Scientist: A phenylalanine juts from a helix of our target, an antibiotic biosynthesis monooxygenase from Streptomyces, not far from a pair of acidic residues. The binder facing it is a nanobody, and both chains are numbered sequentially, without an antibody scheme.

Target: MQPAAIEVVRFTVDPANTDKLLAEHPRFAAAVRENCEGLRSLKLLRVDERTWIDVAEWETRAHALKAAEALPELPACRPLFALIDEGLSMDVGEIAAQD

Starting nanobody: DVQLVESGGGSVQAGGSLRLSCAASGRISRNKEAAWFRQAPGKEREFVVAISLLFGSPSYADSVKGRFTISVDNAKDTVYLQMNSLKPEDTAVYYCAASKVPTKDESDFDYWGLGTQVTVSS

Co-folded model of the target and the binder:
């Protein structure tokens, strides 16, 4: 049994598109759940005016990596990706401890 | 907009290695996908490898899987293609490309380099 994994993606969006991002993110989450296995939760964090973080928990690291290969090719995800100005970082970590 | 310039092409014997570089004139991370395509004489241009600039996940053509490795250095705005175990059928002009959308479809790539020649002799 593999440990659960957290995926953290940091990116920017033009502040003028904030409302579009917030409207589109639930559609993106629905597309991920429909087309990928193992998503436990997805939270969108606002860091500042233009900087955002998506935090996803996956059943395993393998589920996260498989989704990362599939999502760029899904037409349902394109409207969200079109709002991203710059991808800043992406990390996937296995949960080693939690309270 | 970004301009792409490839380098590192050349001649090598079968079994050899080459490393291609693709230097971007601006922030490569403002694109969603980077890729390498190649075109052999008399053939259509074909997909070699792409990498998601959002997720870092690569996708390889079956013919190069296990032999080629794509990577990105965001600090240098440069995409690399490490080519190992080269075969004569790898002989082609190699093009670097970038797209504002996640894609492997050649027609979705908006920015292209001029290409660098790779020649693999038997």
């Amino acid at each position: 049994m593999q440990p659960a994994a957290i995926e953290v993606v940091r990116f920017t969006v033009d502040p003028a598109n904030t409302d579009k991002l917030l409207a589109e993110h639930p559609r993106f989450a629905a597309a991920v759940r429909e087309n990928c296995e193992g998503l436990r939760s997805l939270k969108l964090l606002r860091v500042d005016e233009r900087t955002w973080i998506d935090v996803a928990e996956w059943e395993t690291r393998a589920h996260a990596l498989k989704a990362a290969e599939a999502l760029p090719e899904l037409p349902a995800c394109r409207p969200l990706f079109a709002l991203i100005d710059e991808g800043l970082s992406m990390d996937v970590g296995e949960i080693a401890a939690q309270d | 907009d970004v301009q792409l310039v490839e380098s590192g092409g050349g001649s090598v014997q079968a079994g050899g290695s080459l490393r291609l570089s693709c230097a971007a004139s601006g922030r490569i991370s403002r694109n969603k996908e980077a890729a390498w395509f190649r075109q052999a004489p008399g053939k259509e241009r074909e997909f070699v490898v792409a990498i998601s600039l959002l997720f870092g996940s690569p996708s390889y053509a079956d013919s190069v899987k296990g032999r080629f490795t794509i990577s990105v250095d965001n600090a240098k705005d440069t995409v690399y293609l490490q080519m190992n175990s080269l075969k004569p059928e790898d002989t082609a002009v190699y093009y670097c490309a970038a797209s504002k959308v996640p894609t492997k479809d050649e027609s979705d790539f908006d920015y292209w380099g001029l290409g660098t020649q790779v020649t693999v002799s038997s």

Colleague: Every structure and binding outcome here comes from computation, with nothing measured in an assay. That phenylalanine is the target's Phe81, and the acidic pair is Asp85 and Glu86. Each variant is compared with the template, the best design so far.

Scientist: How would you classify L54Y for affinity: enhancing, neutral or detrimental?

Colleague: Strongly detrimental, by prediction. The binder's Leu54, in CDR2, rests against the target's Phe81 and Ile84. With tyrosine, no reliable binding arrangement emerges, perhaps because the rigid ring doesn't fit that hydrophobic spot.

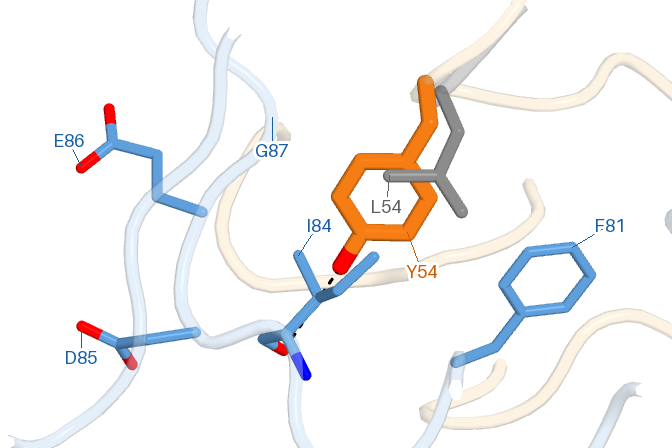
L54Y beside the target's Phe81 and Ile84, with the old side chain gray, the new one orange and target residues blue. These views use one predicted model apiece and draw its polar contacts as dashes; the text counts only contacts that most of the models share.

Scientist: Suppose someone swaps in R30G. Is that an upgrade?

Colleague: No, a large predicted downgrade. Arg30, in the binder's CDR1, forms salt bridges with the target's Asp85 and Glu86. Glycine removes the charge and loosens the backbone, and the complex becomes uncertain.

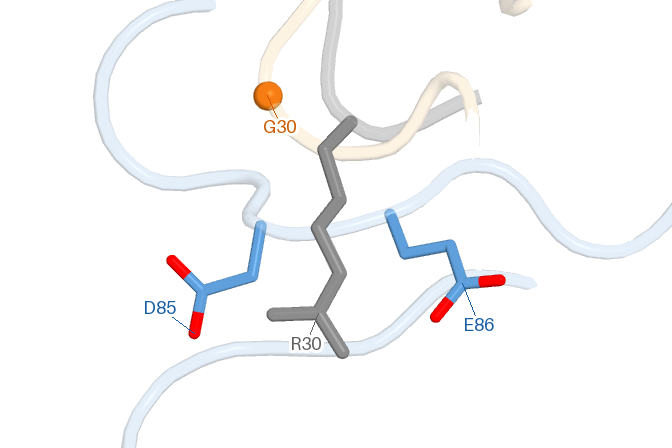
R30G beside the target's Asp85 and Glu86.

Scientist: What happens to binding with L54W?

Colleague: It is expected to get much weaker. Leucine's fit against the target's Phe81 and Ile84 gives way to no dependable pose. Tryptophan is bulkier even than tyrosine, so crowding is plausible.

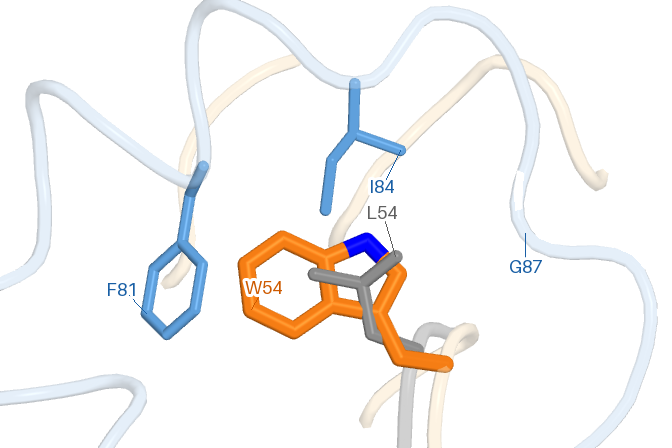
L54W laid onto the template's pose, near the target's Phe81 and Ile84.

Scientist: Where does S59P fall?

Colleague: It is predicted to be very detrimental. The binder's Ser59, in CDR2, makes no lasting contact with the target, so lost contacts can't explain why the complex becomes doubtful. Proline restricts the backbone and lacks an amide hydrogen, which may distort CDR2.

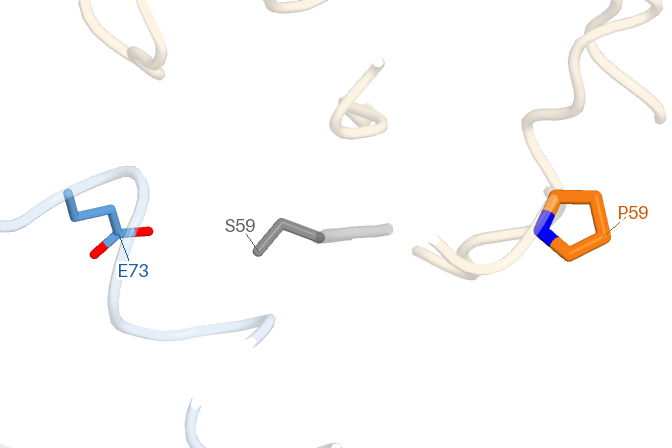
S59P laid onto the template's pose, near the target's Glu73.

Scientist: Would S29T be an upgrade?

Colleague: More of a wash, as modelled. Ser29, in CDR1, lies against the target's Glu86 and hydrogen-bonds to it, while its backbone pairs with that of the target's Gly87. Threonine also carries a hydroxyl and keeps all of this. The template retains serine.

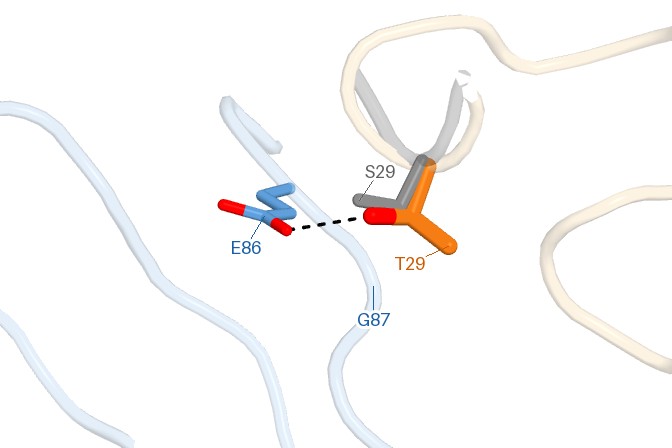
S29T beside the target's Glu86 and Gly87.

Scientist: And if we go with S29K+S57I?

Colleague: Predicted binding gets weaker. Lys29 keeps the backbone bond to the target's Gly87 and leans on that residue, but loses Glu86. In CDR2, Ile57 still touches the target's Ala68 and Glu69, without serine's hydrogen bond to the Ala68 backbone. Either lost hydroxyl could be responsible.

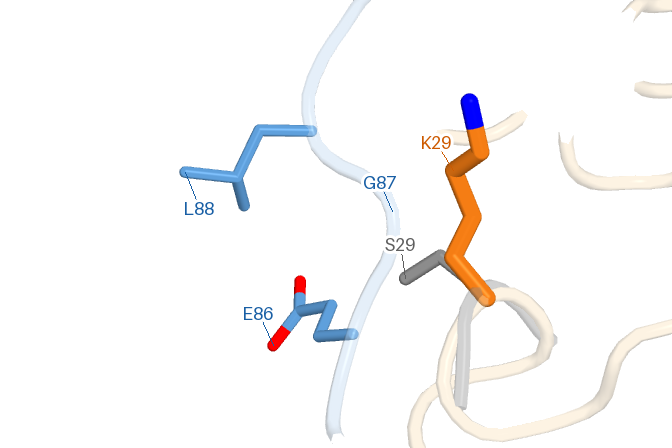
S29K beside the target's Glu86, Gly87 and Leu88.

Scientist: Is L54A enhancing, neutral or detrimental?

Colleague: Heavily detrimental in the prediction, with no trustworthy pose. Alanine is probably too short to reach the target's Phe81 and Ile84. Since larger rings also fare badly, the spot seems to need leucine's size and shape.

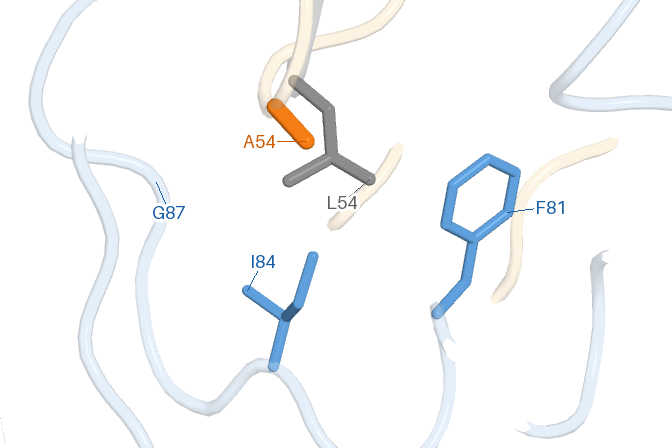
L54A beside the target's Phe81 and Ile84.

Scientist: Suppose we put in P102Y. An upgrade?

Colleague: Yes, a predicted upgrade. Pro102, in the binder's CDR3, touches only the target's Pro72, whereas tyrosine also reaches Phe81. The binder's Lys32 shifts its packing from the target's Ile84 to Phe81, and Leu54 trades Ile84 for the target's Val9. Fuller coverage of Phe81 may explain the gain. This variant becomes the template.

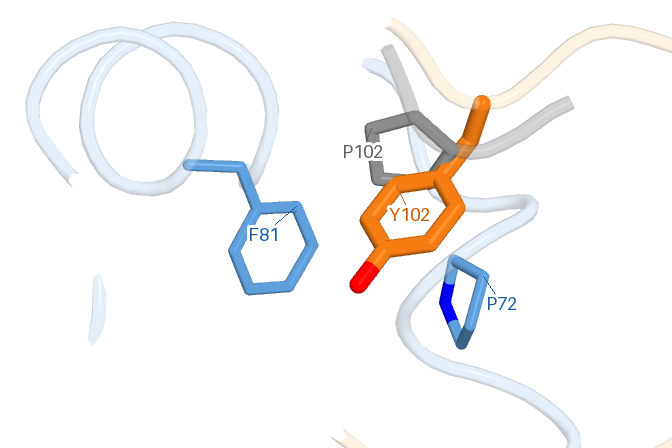
P102Y beside the target's Pro72 and Phe81.

Scientist: What does R30A+Y102P do to binding?

Colleague: It weakens sharply in the modelling, and no convincing complex forms. The pair removes the salt bridges to the target's Asp85 and Glu86 and undoes the ring's contact with Phe81. The starting design binds in the model with Pro102, so I suspect the missing arginine.

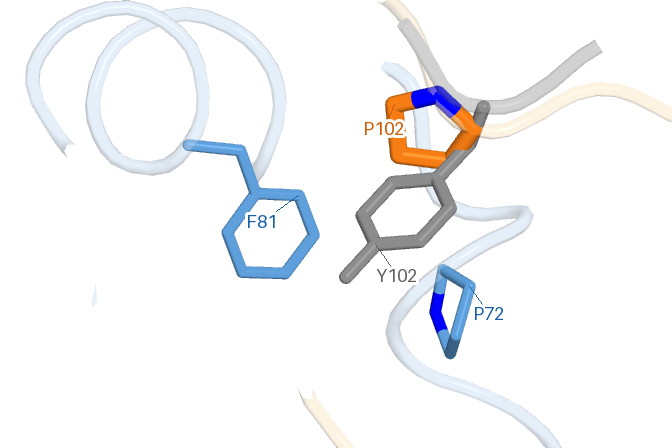
Y102P beside the target's Pro72 and Phe81.

Scientist: How do you classify R30Y?

Colleague: As strongly detrimental to predicted affinity. Tyrosine lies against the target's Glu86 and hydrogen-bonds to it, but both salt bridges are gone. A neutral donor seems a poor replacement for a positive charge beside two carboxylates.

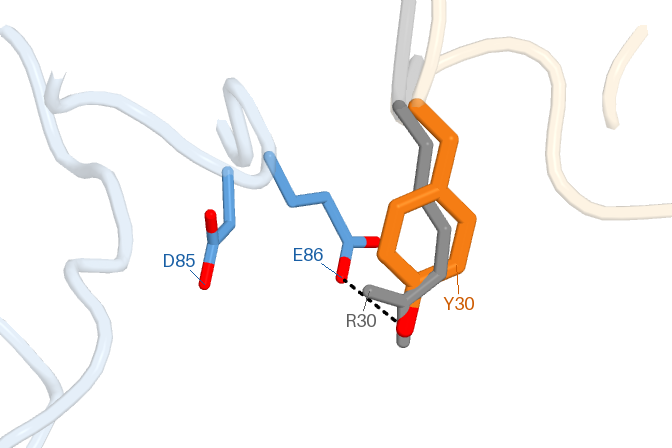
R30Y beside the target's Asp85 and Glu86.

Scientist: Would swapping in S29R+Y102R be an upgrade?

Colleague: No, a steep computed downgrade, with the binder's placement left unclear. The variant gives up the hydroxyl that bonds to the target's Glu86 and the ring that covers Pro72 and Phe81. Long, charged side chains may suit neither place, but their effects can't be separated here.

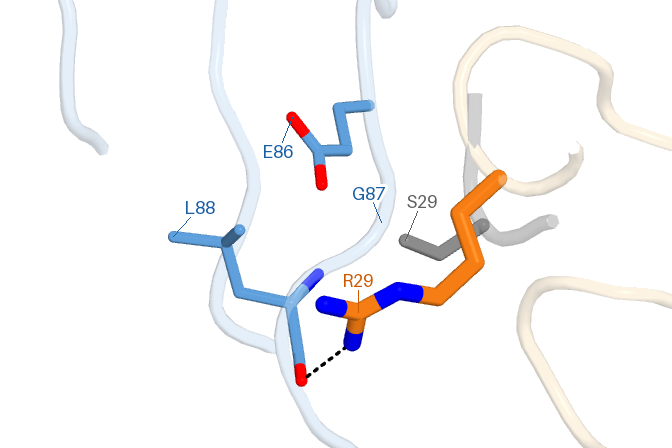
S29R beside the target's Glu86, Gly87 and Leu88.

Scientist: What happens with Y102W?

Colleague: Binding is predicted to get far weaker. Tryptophan touches the target's Pro72 and Phe81 just as tyrosine does, so the contacts don't account for it. The double ring may simply sit less comfortably.

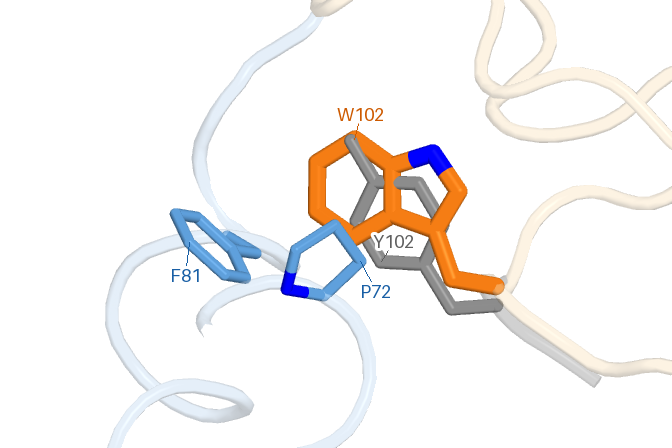
Y102W beside the target's Pro72 and Phe81.

Scientist: Which class does F55W belong in?

Colleague: Neutral, by prediction. The binder's Phe55, in CDR2, nestles among the target's Ala68, Leu71, Pro72 and Phe81. Tryptophan loses Leu71 but reaches Val9 and Met90. This broad hydrophobic patch apparently accommodates either ring, and the template keeps phenylalanine.

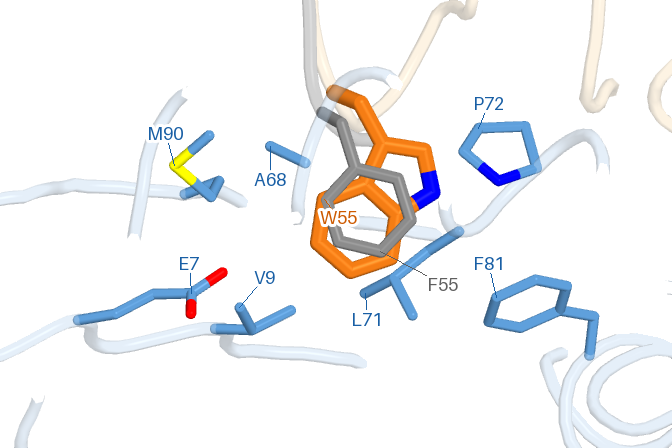
F55W among the target's Val9, Ala68, Leu71, Pro72, Phe81 and Met90.

Scientist: Suppose we make S52N. Does that upgrade binding?

Colleague: No, it is an expected downgrade. Both side chains at this CDR2 position only graze the target's Pro72, but the binder's Ser57 loses its contact with the target's Glu69. The larger asparagine may nudge the loop out of place.

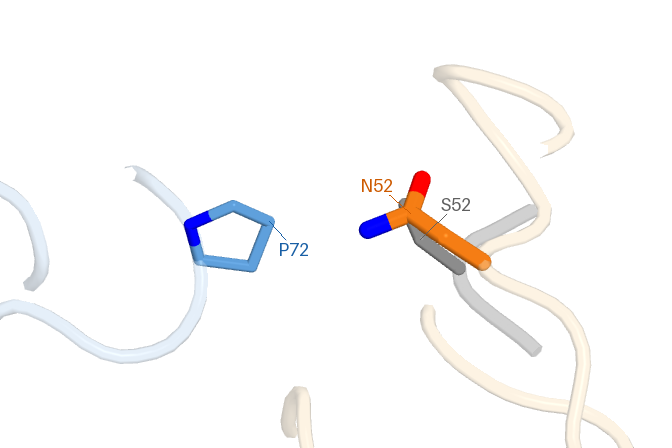
S52N near the target's Pro72.

Scientist: What if we go with R27N?

Colleague: Predicted binding is roughly unchanged. Arg27, in CDR1, forms a salt bridge with the target's Glu86, and asparagine replaces it with a hydrogen bond. Charge seems less important here than at the binder's position 30. Arg27 stays in the template.

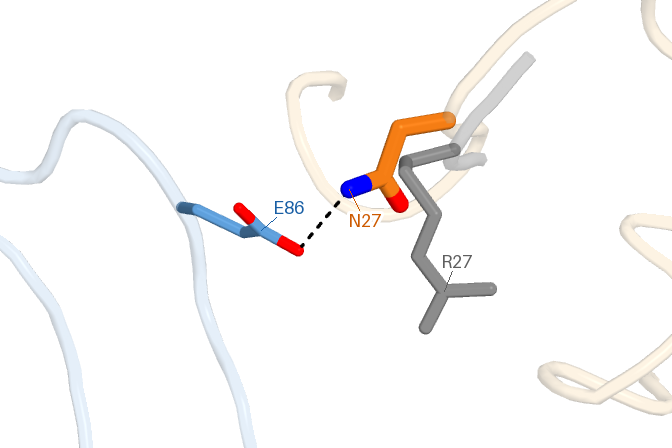
R27N beside the target's Glu86.

Scientist: Enhancing, neutral or detrimental for Y102H+D108E?

Colleague: Enhancing, as computed. His102 keeps the contacts with the target's Pro72 and Phe81 and adds a hydrogen bond, involving backbone, to its Arg78. The binder's Leu54 also regains the target's Ile84. Position 108, in CDR3, has no persistent target contact as either aspartate or glutamate. The compact, polar ring is a plausible cause, but the credit belongs to the pair, and both enter the template.

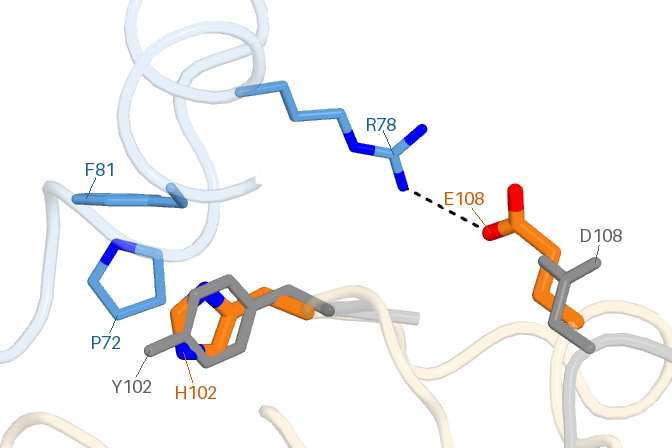
Y102H+D108E, with the target's Pro72, Arg78 and Phe81.

Scientist: Would H102I+E108A be an upgrade?

Colleague: No, a large downgrade in the prediction. Isoleucine still touches the target's Pro72 and Phe81, but the bond to Arg78 disappears, and the binder's Lys32 no longer packs against Phe81. Ala108 stays clear of the target, though losing that charge could affect the loop. Either substitution may contribute.

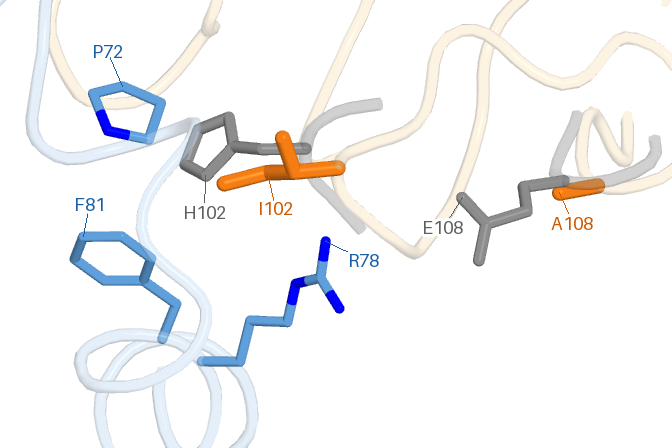
H102I+E108A, with the target's Pro72, Arg78 and Phe81.

Scientist: What happens to binding with R30K+S59I?

Colleague: Nothing much, as modelled, so the template stands. Lys30 lies against the target's Glu86 without arginine's salt bridges, while Ile59 makes real contact with the target's Glu73, which serine only brushes. Lysine's charge may be enough near the acidic pair, or the isoleucine may offset a loss.

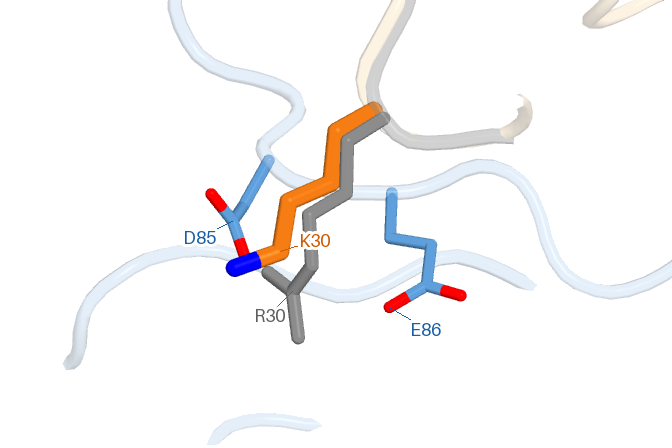
R30K beside the target's Asp85 and Glu86.

Scientist: Which design comes out best overall?

Colleague: The starting nanobody with P102H+D108E. It is predicted to bind far better than the start, though confidence in the modelled interface is only moderate.

Final nanobody: DVQLVESGGGSVQAGGSLRLSCAASGRISRNKEAAWFRQAPGKEREFVVAISLLFGSPSYADSVKGRFTISVDNAKDTVYLQMNSLKPEDTAVYYCAASKVHTKDESEFDYWGLGTQVTVSS

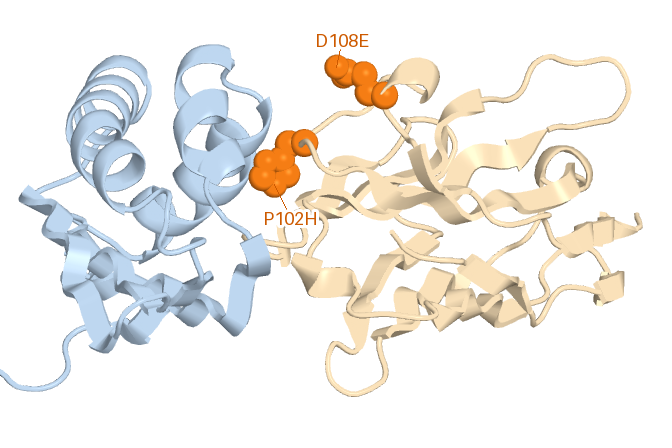
The whole final complex, with the target pale blue, the binder pale orange and the side chains that differ from the start as orange spheres.

Scientist: So what does this target want from a binder?

Colleague: The predictions favor close-fitting cover for the hydrophobic surface around its Phe81. That means leucine at the binder's position 54, phenylalanine or tryptophan at 55, and a single aromatic ring at 102, either tyrosine or, best of those tried, histidine paired with Glu108.

At the target's Asp85 and Glu86, they favor a positive side chain at the binder's position 30, most clearly arginine, and a small hydroxyl side chain at 29, whose backbone pairs with the target's Gly87. Position 27 accepts arginine or asparagine. The binder's Ser57 bonds to the backbone of the target's Ala68. Its Lys32 bonds to the backbone of Phe81 and Ile84, and its Lys104 pairs with Glu73, though neither lysine is varied here.

In the binder, the predictions argue against aromatic rings or alanine at 54, uncharged residues at 30, tryptophan at 102, asparagine at 52 and proline at 59. Long, positive side chains at 29 and arginine or isoleucine at 102 also look unfavorable, but those appear only alongside other substitutions.